# An antibody Fv against a DUF2283 protein

The target is a DUF2283 domain-containing protein from the archaeon Methanobacterium. Its binding site consists mainly of β-strands, bordered by a short stretch of helix and by loop residues, and it mixes hydrophobic side chains with lysines and acidic groups.

Target sequence: MINKKPEKMGMEYDLKNDSLFLYKKDKTNYNESIEIGEDFILDFDENSVPISFEMLDVSKILGVKKFSVKNLKKLSGVIGISKDSIRIKLEFIVPAHREKLKKPVLFEVPNDFNLPNTITNLDLAKA

Starting Fv: VH: EVQLQQSGPELVKPGASVKMSCKASGYTFTDDDMHWVKQKPGQGLEWIGYIYLGDGDTKYNEKFKGKATLTSDKSSSTAYMELSSLASEDSAVYYCARDEGLIDGAYWGQGTLVTVSA VL: NIMMTQSPSSLAVSAGEKVTMSCKSSQSFQQSKYLLPPIAWYQQKPGQSPKLLIYWGFIRYSGVPDRFTGSGSGTDFTLTISSVQAEDLAVYYCHQGSSGHTFGGGTKLEIK

Modelled complex:
Amino acid sequence: MINKKPEKMGMEYDLKNDSLFLYKKDKTNYNESIEIGEDFILDFDENSVPISFEMLDVSKILGVKKFSVKNLKKLSGVIGISKDSIRIKLEFIVPAHREKLKKPVLFEVPNDFNLPNTITNLDLAKA
Amino acid sequence: EVQLQQSGPELVKPGASVKMSCKASGYTFTDDDMHWVKQKPGQGLEWIGYIYLGDGDTKYNEKFKGKATLTSDKSSSTAYMELSSLASEDSAVYYCARDEGLIDGAYWGQGTLVTVSA
Amino acid sequence: NIMMTQSPSSLAVSAGEKVTMSCKSSQSFQQSKYLLPPIAWYQQKPGQSPKLLIYWGFIRYSGVPDRFTGSGSGTDFTLTISSVQAEDLAVYYCHQGSSGHTFGGGTKLEIK
């Protein structure tokens, strides 16, 4: 773990379907996807490194209006893959009633996919 | 692996100001929030504010606006807090605490004792 | 402004006993299958700085023994120490980080 600098991610929010897609802005070589629970899809490159992900039912999961998701102030995360588990930790900062609220989210499943250990830190790219 | 080293104790007169420091060291990502926390003798913890070391942006507890000023020097990995117009109510230990990414308050300094002499 | 109220203010137990302590907030924190509360627990031993034990309500920080468990929902949160050790003598603080930052008043744990 020599370099822990966050990846700067692009974002697309599909308001109609309430889905959030985050992706590396640089060119990537997509290889495969896995589904994590019912609400999260993680995409990998040829080296089994996460390159993008989609979160479903975002406003429902966060307990906020879709407008708050559309106008989120910050998103940071860590995707951790170990021998035993795949853990996705996300922290959303959303506007609500003249305030900014932190919304911590954890997705975790067993690593039944034989994926190598990795840690990917990410931040939503500005502007 | 992050260590926070705070400046030494201060004995000051009422009405004066004091500026204390918190220097970060170790192998970790920089550009996390540095928080400041007050603890009066025998009492609990009270959040003062934070400074984002990446761009110097600050947020304050309303109670401490005008009392505390948070600054930083990114090149030396040092955060500062200045307390103004000191009174006996300001006598306390002041901690700096740093986030580890998504984990708030993962690293704490040893504290700086400020004593305002009557 | 969210207030955090801890109880009891102090307690004493024998080594090996189970301890629970309460933290109540003035506002409810939303929680779901994936959404966790922005609640942390800190330990402050005599003469030492606070140390993080639990974050996001339930997640033990690296190096924290398994005997420490966070639980709760809504306005009611609990720190449990399943088998108290002598070195657990400390004041324990809960904390919310959702809107601003607020600590509870603390619970002092003494070992008989």
């Amino acid at each position: 773990m020599i370099n822990k600098k966050p990846e700067k991610m692009g974002m697309e929010y599909d308001l109609k379907n309430d889905s959030l897609f985050l992706y590396k802005k640089d060119k990537t070589n997509y290889n495969e996807s896995i589904e994590i629970g019912e609400d999260f899809i993680l995409d990998f490159d040829e080296n089994s490194v996460p390159i993008s992900f989609e979160m479903l039912d975002v406003s429902k999961i966060l307990g906020v209006k879709k407008f708050s998701v559309k106008n989120l102030k910050k998103l940071s995360g860590v995707i951790g893959i170990s021998k035993d588990s795949i853990r996705i930790k996300l922290e959303f900062i959303v506007p609500a009633h003249r305030e900014k609220l932190k919304k911590p989210v954890l997705f975790e499943v067993p690593n039944d996919f034989n994926l190598p250990n990795t840690i990917t830190n990410l931040d939503l790219a500005k502007a | 692996e992050v260590q926070l080293q705070q400046s030494g104790p201060e004995l000051v007169k009422p009405g004066a100001s004091v500026k204390m420091s918190c220097k970060a060291s170790g192998y970790t990502f920089t550009d996390d929030d540095m928080h400041w926390v007050k603890q009066k003798p025998g009492q609990g913890l009270e959040w003062i504010g934070y400074i984002y070391l990446g761009d110097g942006d600050t947020k304050y507890n309303e109670k401490f606006k005008g009392k505390a000023t948070l600054t930083s020097d990114k090149s030396s990995s040092t955060a500062y807090m200045e307390l103004s117009s000191l009174a006996s109510e300001d006598s306390a230990v002041y901690y700096c605490a740093r986030d580890e990414g998504l984990i708030d308050g993962a690293y704490w300094g040893q504290g700086t004792l400020v004593t305002v002499s009557a | 402004n969210i207030m955090m109220t801890q109880s009891p203010s102090s307690l004493a137990v024998s080594a090996g006993e189970k301890v629970t302590m309460s933290c109540k907030s003035s506002q409810s924190f939303q929680q779901s299958k994936y959404l966790l509360p922005p609640i942390a627990w800190y330990q402050q031993k005599p003469g030492q700085s606070p140390k993080l034990l639990i974050y996001w309500g339930f997640i033990r920080y690296s190096g924290v023994p398994d005997r420490f468990t966070g639980s709760g929902s809504g306005t009611d949160f609990t720190l449990t120490i399943s088998s108290v050790q002598a070195e657990d003598l400390a004041v324990y603080y809960c904390h919310q980080g959702s809107s601003g930052h607020t600590f509870g008043g603390g619970t002092k744990l003494e070992i008989k």

All structures and outcomes here are computed with a structural model, and none has been verified by measurement. Numbering runs sequentially along each chain. Binder residues carry the prefix VH or VL, and residues without a prefix belong to the target. Each trial is made from, and compared with, the working design, meaning the best design up to that point.

## CDR-L3 and CDR-H3 on the strands

Trial 1 makes the mutation VL G97S in CDR-L3, where the glycine only grazes K102. Predicted binding is stronger, and the serine enters the working design. It rests against K102, and in CDR-H1 VH Y27 gains a contact with M1. A small side chain probably fills space beside the lysine that glycine leaves empty.

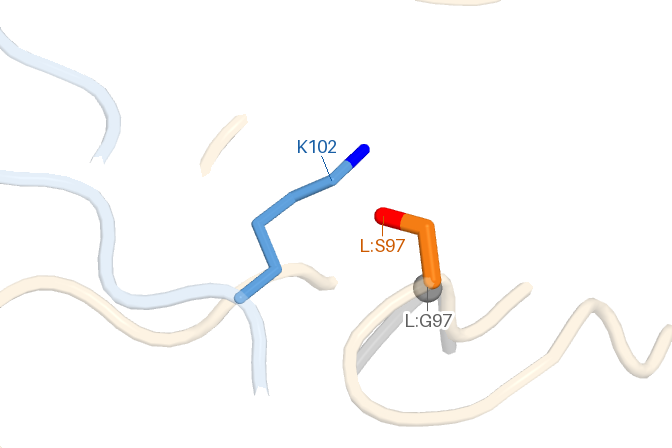
VL G97S beside K102, with the old residue in gray, the new one in orange and the target in blue. In every panel, a dashed line is a polar contact in that particular model; the text goes by what most predictions agree on, which may be fewer bonds.

Trial 2 tests VH L102R in CDR-H3. The leucine lies across S76, G77, V78, K89 and E91. The variant comes out behind in the prediction. Arginine keeps most of these neighbors but loses K89 and forms no salt bridge with E91, while VH Y27 leaves M1. Lysine and glutamate have hydrocarbon stems beneath their charged tips, and this patch seems to suit the shape of leucine better than a long cation.

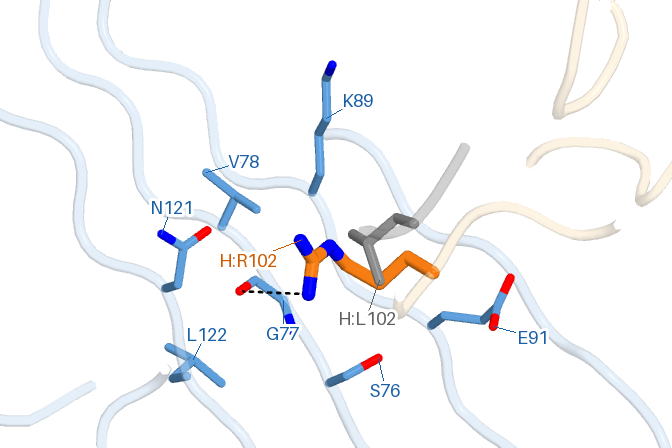
VH L102R with target residues including S76, G77, V78, K89 and E91.

## CDR-L1 and the surrounding loops

In trial 3, VL P38Y replaces a CDR-L1 proline that sits against P104. The modelled interface deteriorates. Tyrosine retains P104, reaches K102 and hydrogen-bonds to E91. However, VH D104 loses its salt bridge to K102, along with an unfavorable approach to E91, and the M1 contact disappears. The ring may crowd the space around K102, so that its new contacts cost more than they return.

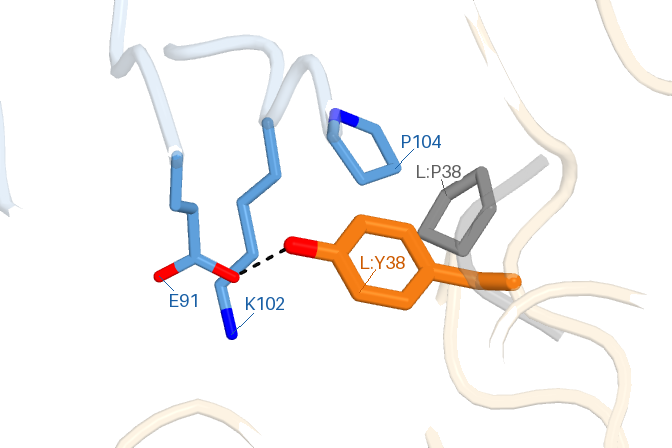
VL P38Y with target residues E91, K102 and P104.

Trial 4 combines VH L102Y/VL Y34S/VL S97P. The leucine covers the patch around G77, and the serine touches K102. VL Y34 lies against D39, I61 and F107, hydrogen-bonds to D39, and pairs its backbone with that of L106. Predicted binding is far weaker, and the Fv adopts a different pose. VH Y102 now meets R87, K89 and L106, VL S34 bonds to the backbones of I36 and E108, and VL P97 only brushes K102 and P104. Removing a well-embedded aromatic ring is a plausible cause, though any of the three mutations could contribute.

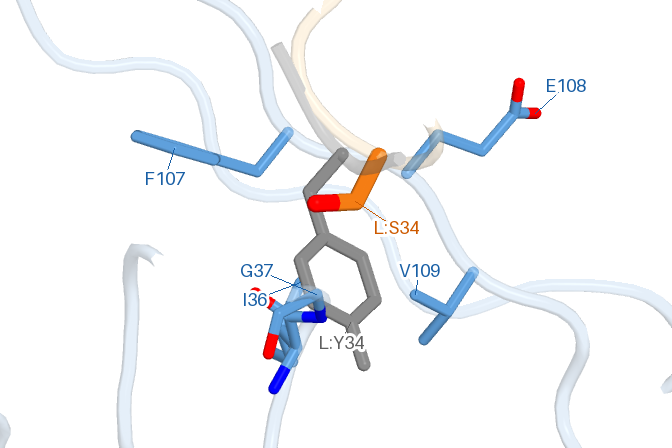
VL Y34S near target residues I36, F107 and E108, with the old binder laid onto the new pose.

Trial 5 introduces VH L102I/VL L35W/VL I59Y. Besides the CDR-H3 leucine, this changes a CDR-L1 leucine that spans L62, K103 and P104, and a CDR-L2 isoleucine at the fringe of L106. The combination is predicted to destabilize the complex greatly. In a shifted pose, VH I102 lacks G77 and V78, VL W35 keeps only K103, and VL Y59 meets K89. VL Q30 also separates from G63. New salt bridges, from VH D32 to K74 and from VH D57 to K100, do not compensate. Shape may matter at the leucine positions as much as hydrophobicity, but the effects cannot be separated.

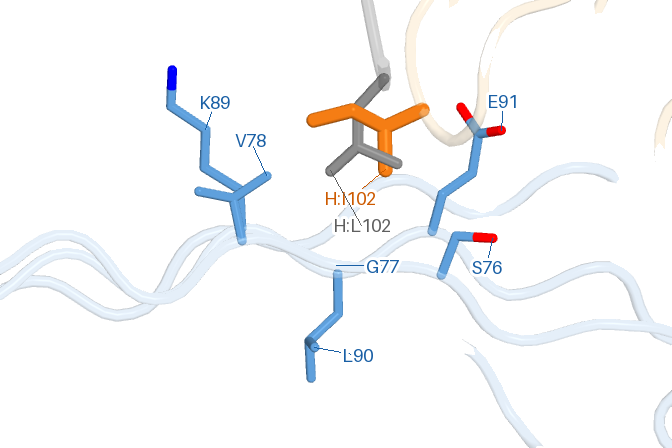
VH L102I with target residues S76 to V78 and K89 to E91.

Trial 6 makes VH T30Q/VL I59Y/VL S99H. The threonine has no lasting contact with the target, the isoleucine skims L106, and the serine hydrogen-bonds to E99. Here predicted binding is weaker. VH Q30 remains unengaged, VL Y59 settles on L106, and VL H99 exchanges the E99 bond for contact with L101. Elsewhere VH L102 gains L90 and VH Y27 loses M1. One reading is that the added nonpolar contact does not repay the lost hydrogen bond.

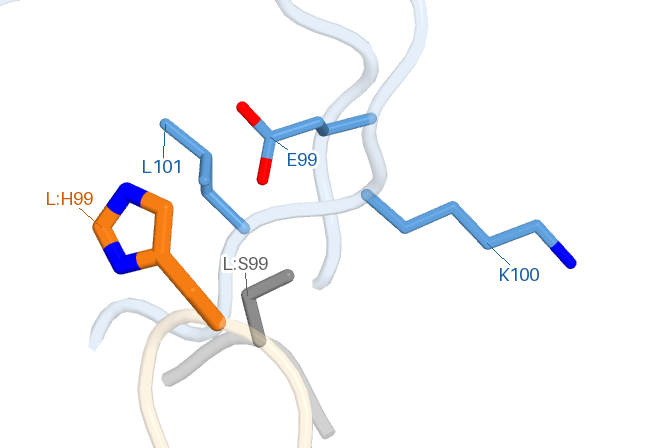
VL S99H with target residues E99, K100 and L101.

Trial 7 applies VL Y34S/VL L36F/VL S99N. The tyrosine sits among D39, I61 and F107, and the serine bonds to E99. The leucine leans on L106 while its backbone hydrogen-bonds to that of P104. This variant falls far behind in the prediction. It cannot be placed reliably on the target, so there are no new contacts to interpret. Trial 4 shares VL Y34S, which casts suspicion on that mutation without isolating it.

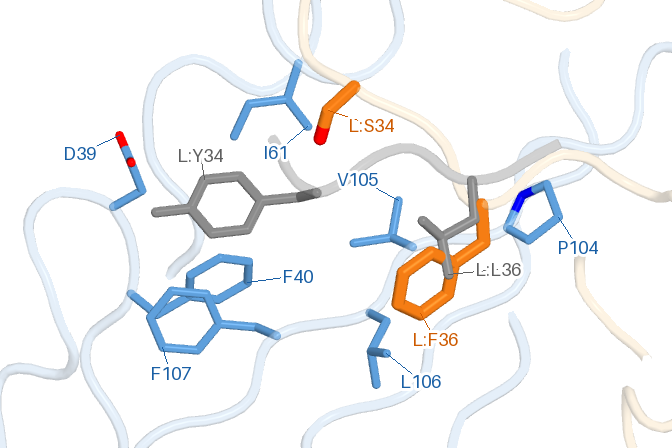
VL Y34S/VL L36F laid onto the earlier design's pose, near target residues D39, I61, P104, L106 and F107.

## CDR-H1 at the target's N-terminus

Trial 8 tests VH Y27R, at a tyrosine that touches M1. The mutation is predicted to destabilize the complex. Arginine contacts N3 instead, a small exchange at the end of the chain that does not clearly explain the result.

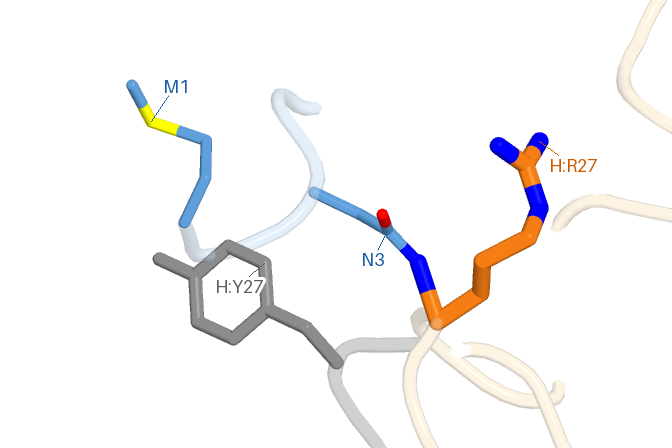
VH Y27R with target residues M1 and N3.

## The light chain along the target's backbone

Trial 9 makes VL L36P, at the leucine that covers L106 and shares a backbone hydrogen bond with P104. The modelled interface deteriorates sharply. Proline still touches both residues, but the bond is gone and the pose shifts. VH L102 slips off S76 and G77, while VH D33 finds salt bridges to K100 and K102. Proline has no amide hydrogen to donate to the P104 carbonyl, which probably loosens the loop's pairing with the target strand.

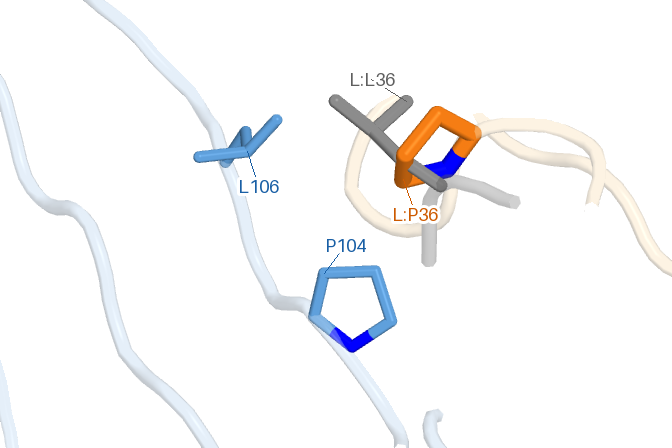
VL L36P with target residues P104 and L106.

In trial 10, VL S32N changes a CDR-L1 serine that scarcely reaches I61 in the helix. The variant comes out ahead in the prediction and becomes the working design. Asparagine hydrogen-bonds to the I61 backbone, apparently spanning a gap too wide for serine. The contact between VH Y27 and M1 is lost here too, suggesting that it is dispensable.

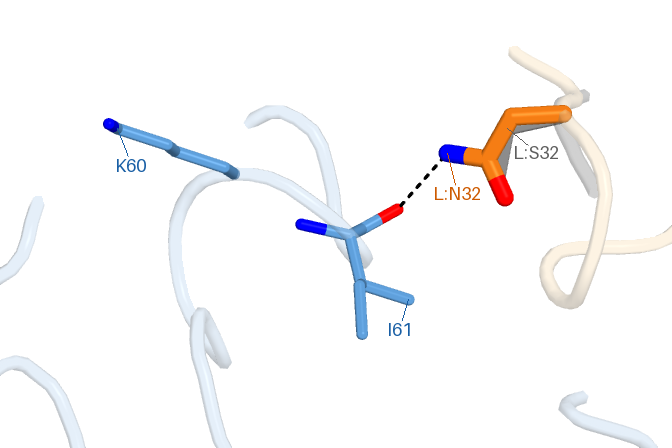
VL S32N with target residues K60 and I61.

Trial 11 combines VH T28I/VL L35I/VL S99R. The threonine has no regular partner, the leucine bridges L62, K103 and P104, and the serine bonds to E99. Predicted binding is much weaker. VH I28 picks up I2, and VL R99 touches L101 and forms a salt bridge with E99. However, VL I35 retains only L62, and VL Q30 trades contact with G63 for a bond to the L62 backbone. As in trial 5, replacing VL L35 removes its link between helix and strand, which may outweigh the gains, although the other mutations could share the blame.

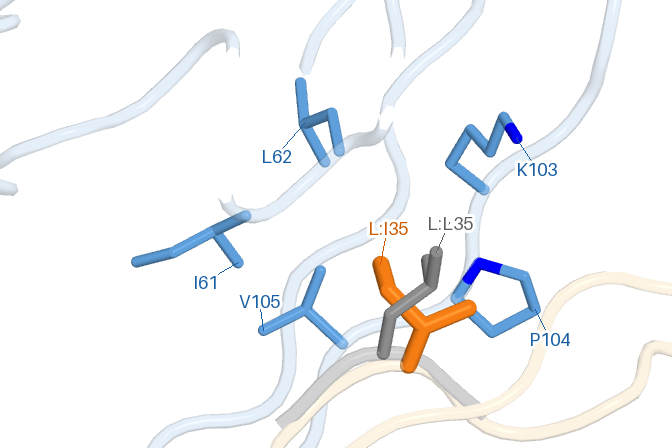
VL L35I with target residues I61, L62 and K103 to V105.

Trial 12 introduces VL S98D in CDR-L3, where the serine's backbone pairs with that of K102. The prediction puts this variant behind. Aspartate loses the hydrogen bond and makes only glancing contact with K100, L101 and K102. VL S97 also parts from K102, and VH L102 from V78. Despite the nearby lysines no salt bridge forms, and the carboxylate seems to unsettle the backbone pairing.

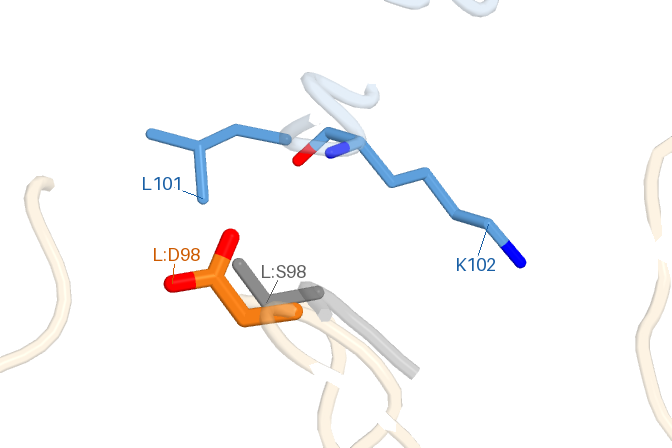
VL S98D with target residues L101 and K102.

## The surface around K89, E91 and P104

Trial 13 makes VH L53P/VH G101P/VL P38A. Neither VH residue touches the target consistently, while the VL proline rests on P104. The modelled interface improves, and all three mutations are carried forward. VH P53 remains unengaged, VH P101 meets S76, and VL A38 keeps P104. The backbone of VH L102 now hydrogen-bonds to K89 and E91, and VL Y34 reaches F40, although VH Y27 loses a contact with I2 and VL S97 sits less snugly on K102. Replacing flexible glycine with proline may hold CDR-H3 in a favorable shape, but no single mutation can be credited.

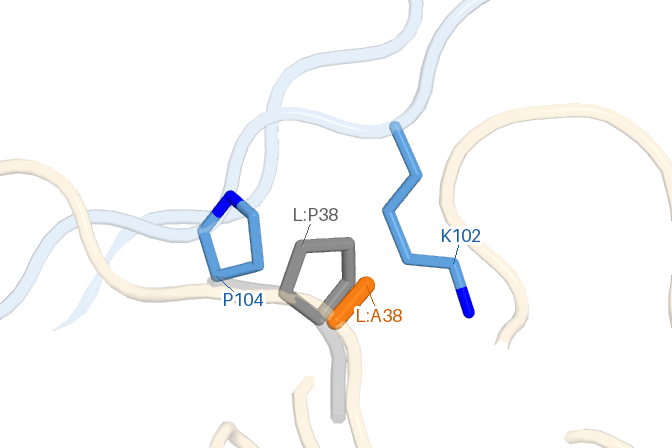
VL P38A with target residues K102 and P104.

Trial 14 tests VL W56F/VL Y61W/VL S99D. In CDR-L2, the tryptophan covers K89, E91 and P104, and the tyrosine has no persistent partner. The serine bonds to E99. Together the mutations are predicted to destabilize the complex severely. VL F56 reaches only P104, VL W61 stays unengaged, and VL D99 touches L101 with its negative charge close to E99. VH L102 loses its backbone bonds, and VL Y55 no longer lies against K89. Both the smaller ring and the charge repulsion are likely contributors.

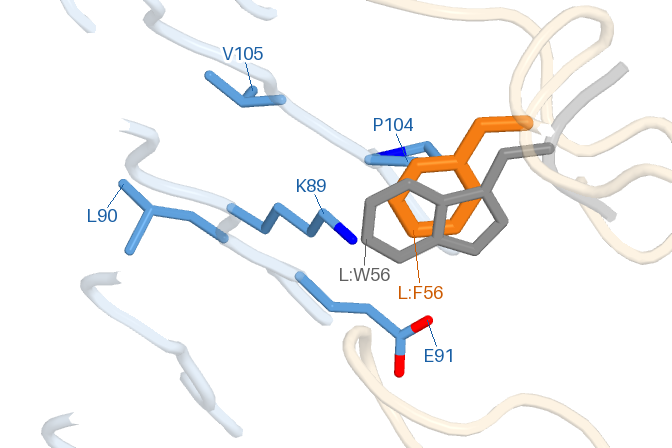
VL W56F with target residues K89 to E91, P104 and V105.

## The interface as a whole

The best design is that of trial 13, carrying VH L53P/VH G101P/VL S32N/VL P38A/VL G97S. It comes out far ahead of the starting Fv in the prediction, and its interface is modelled with confidence.

Final Fv: VH: EVQLQQSGPELVKPGASVKMSCKASGYTFTDDDMHWVKQKPGQGLEWIGYIYPGDGDTKYNEKFKGKATLTSDKSSSTAYMELSSLASEDSAVYYCARDEPLIDGAYWGQGTLVTVSA VL: NIMMTQSPSSLAVSAGEKVTMSCKSSQSFQQNKYLLPAIAWYQQKPGQSPKLLIYWGFIRYSGVPDRFTGSGSGTDFTLTISSVQAEDLAVYYCHQSSSGHTFGGGTKLEIK

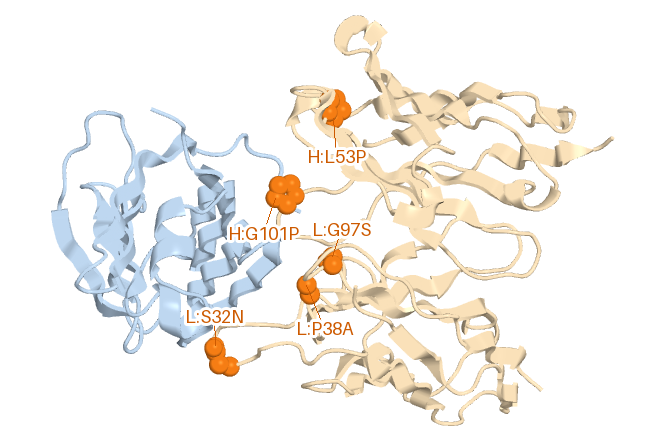
The final complex, with the target in pale blue, the binder in pale orange and side chains that differ from the start as orange spheres.

The predictions favor a binder that pairs its backbone with the target strand, through VL S98 to K102, VL L36 to P104 and VL Y34 to L106. Around this pairing they favor tyrosine at VL 34 against D39, F40, I61 and F107, leucine at VL 35 between helix and strand, tryptophan at VL 56 over K89, E91 and P104, and leucine at VH 102 on the G77 patch. The preferences at VL 34, 35 and 56 rest on combined mutations and are less certain.

Elsewhere the predictions favor compact residues: asparagine at VL 32 to reach the helix backbone, serines at VL 97 to 99 beside K102 and E99, and alanine at VL 38 together with prolines at VH 53 and 101. They disfavor proline at VL 36, a bulky ring at VL 38, arginine at VH 27 or 102, and aspartate at VL 98 and probably VL 99. On this charged surface, extra salt bridges do not rescue predicted binding when backbone pairing or close side-chain fit is lost.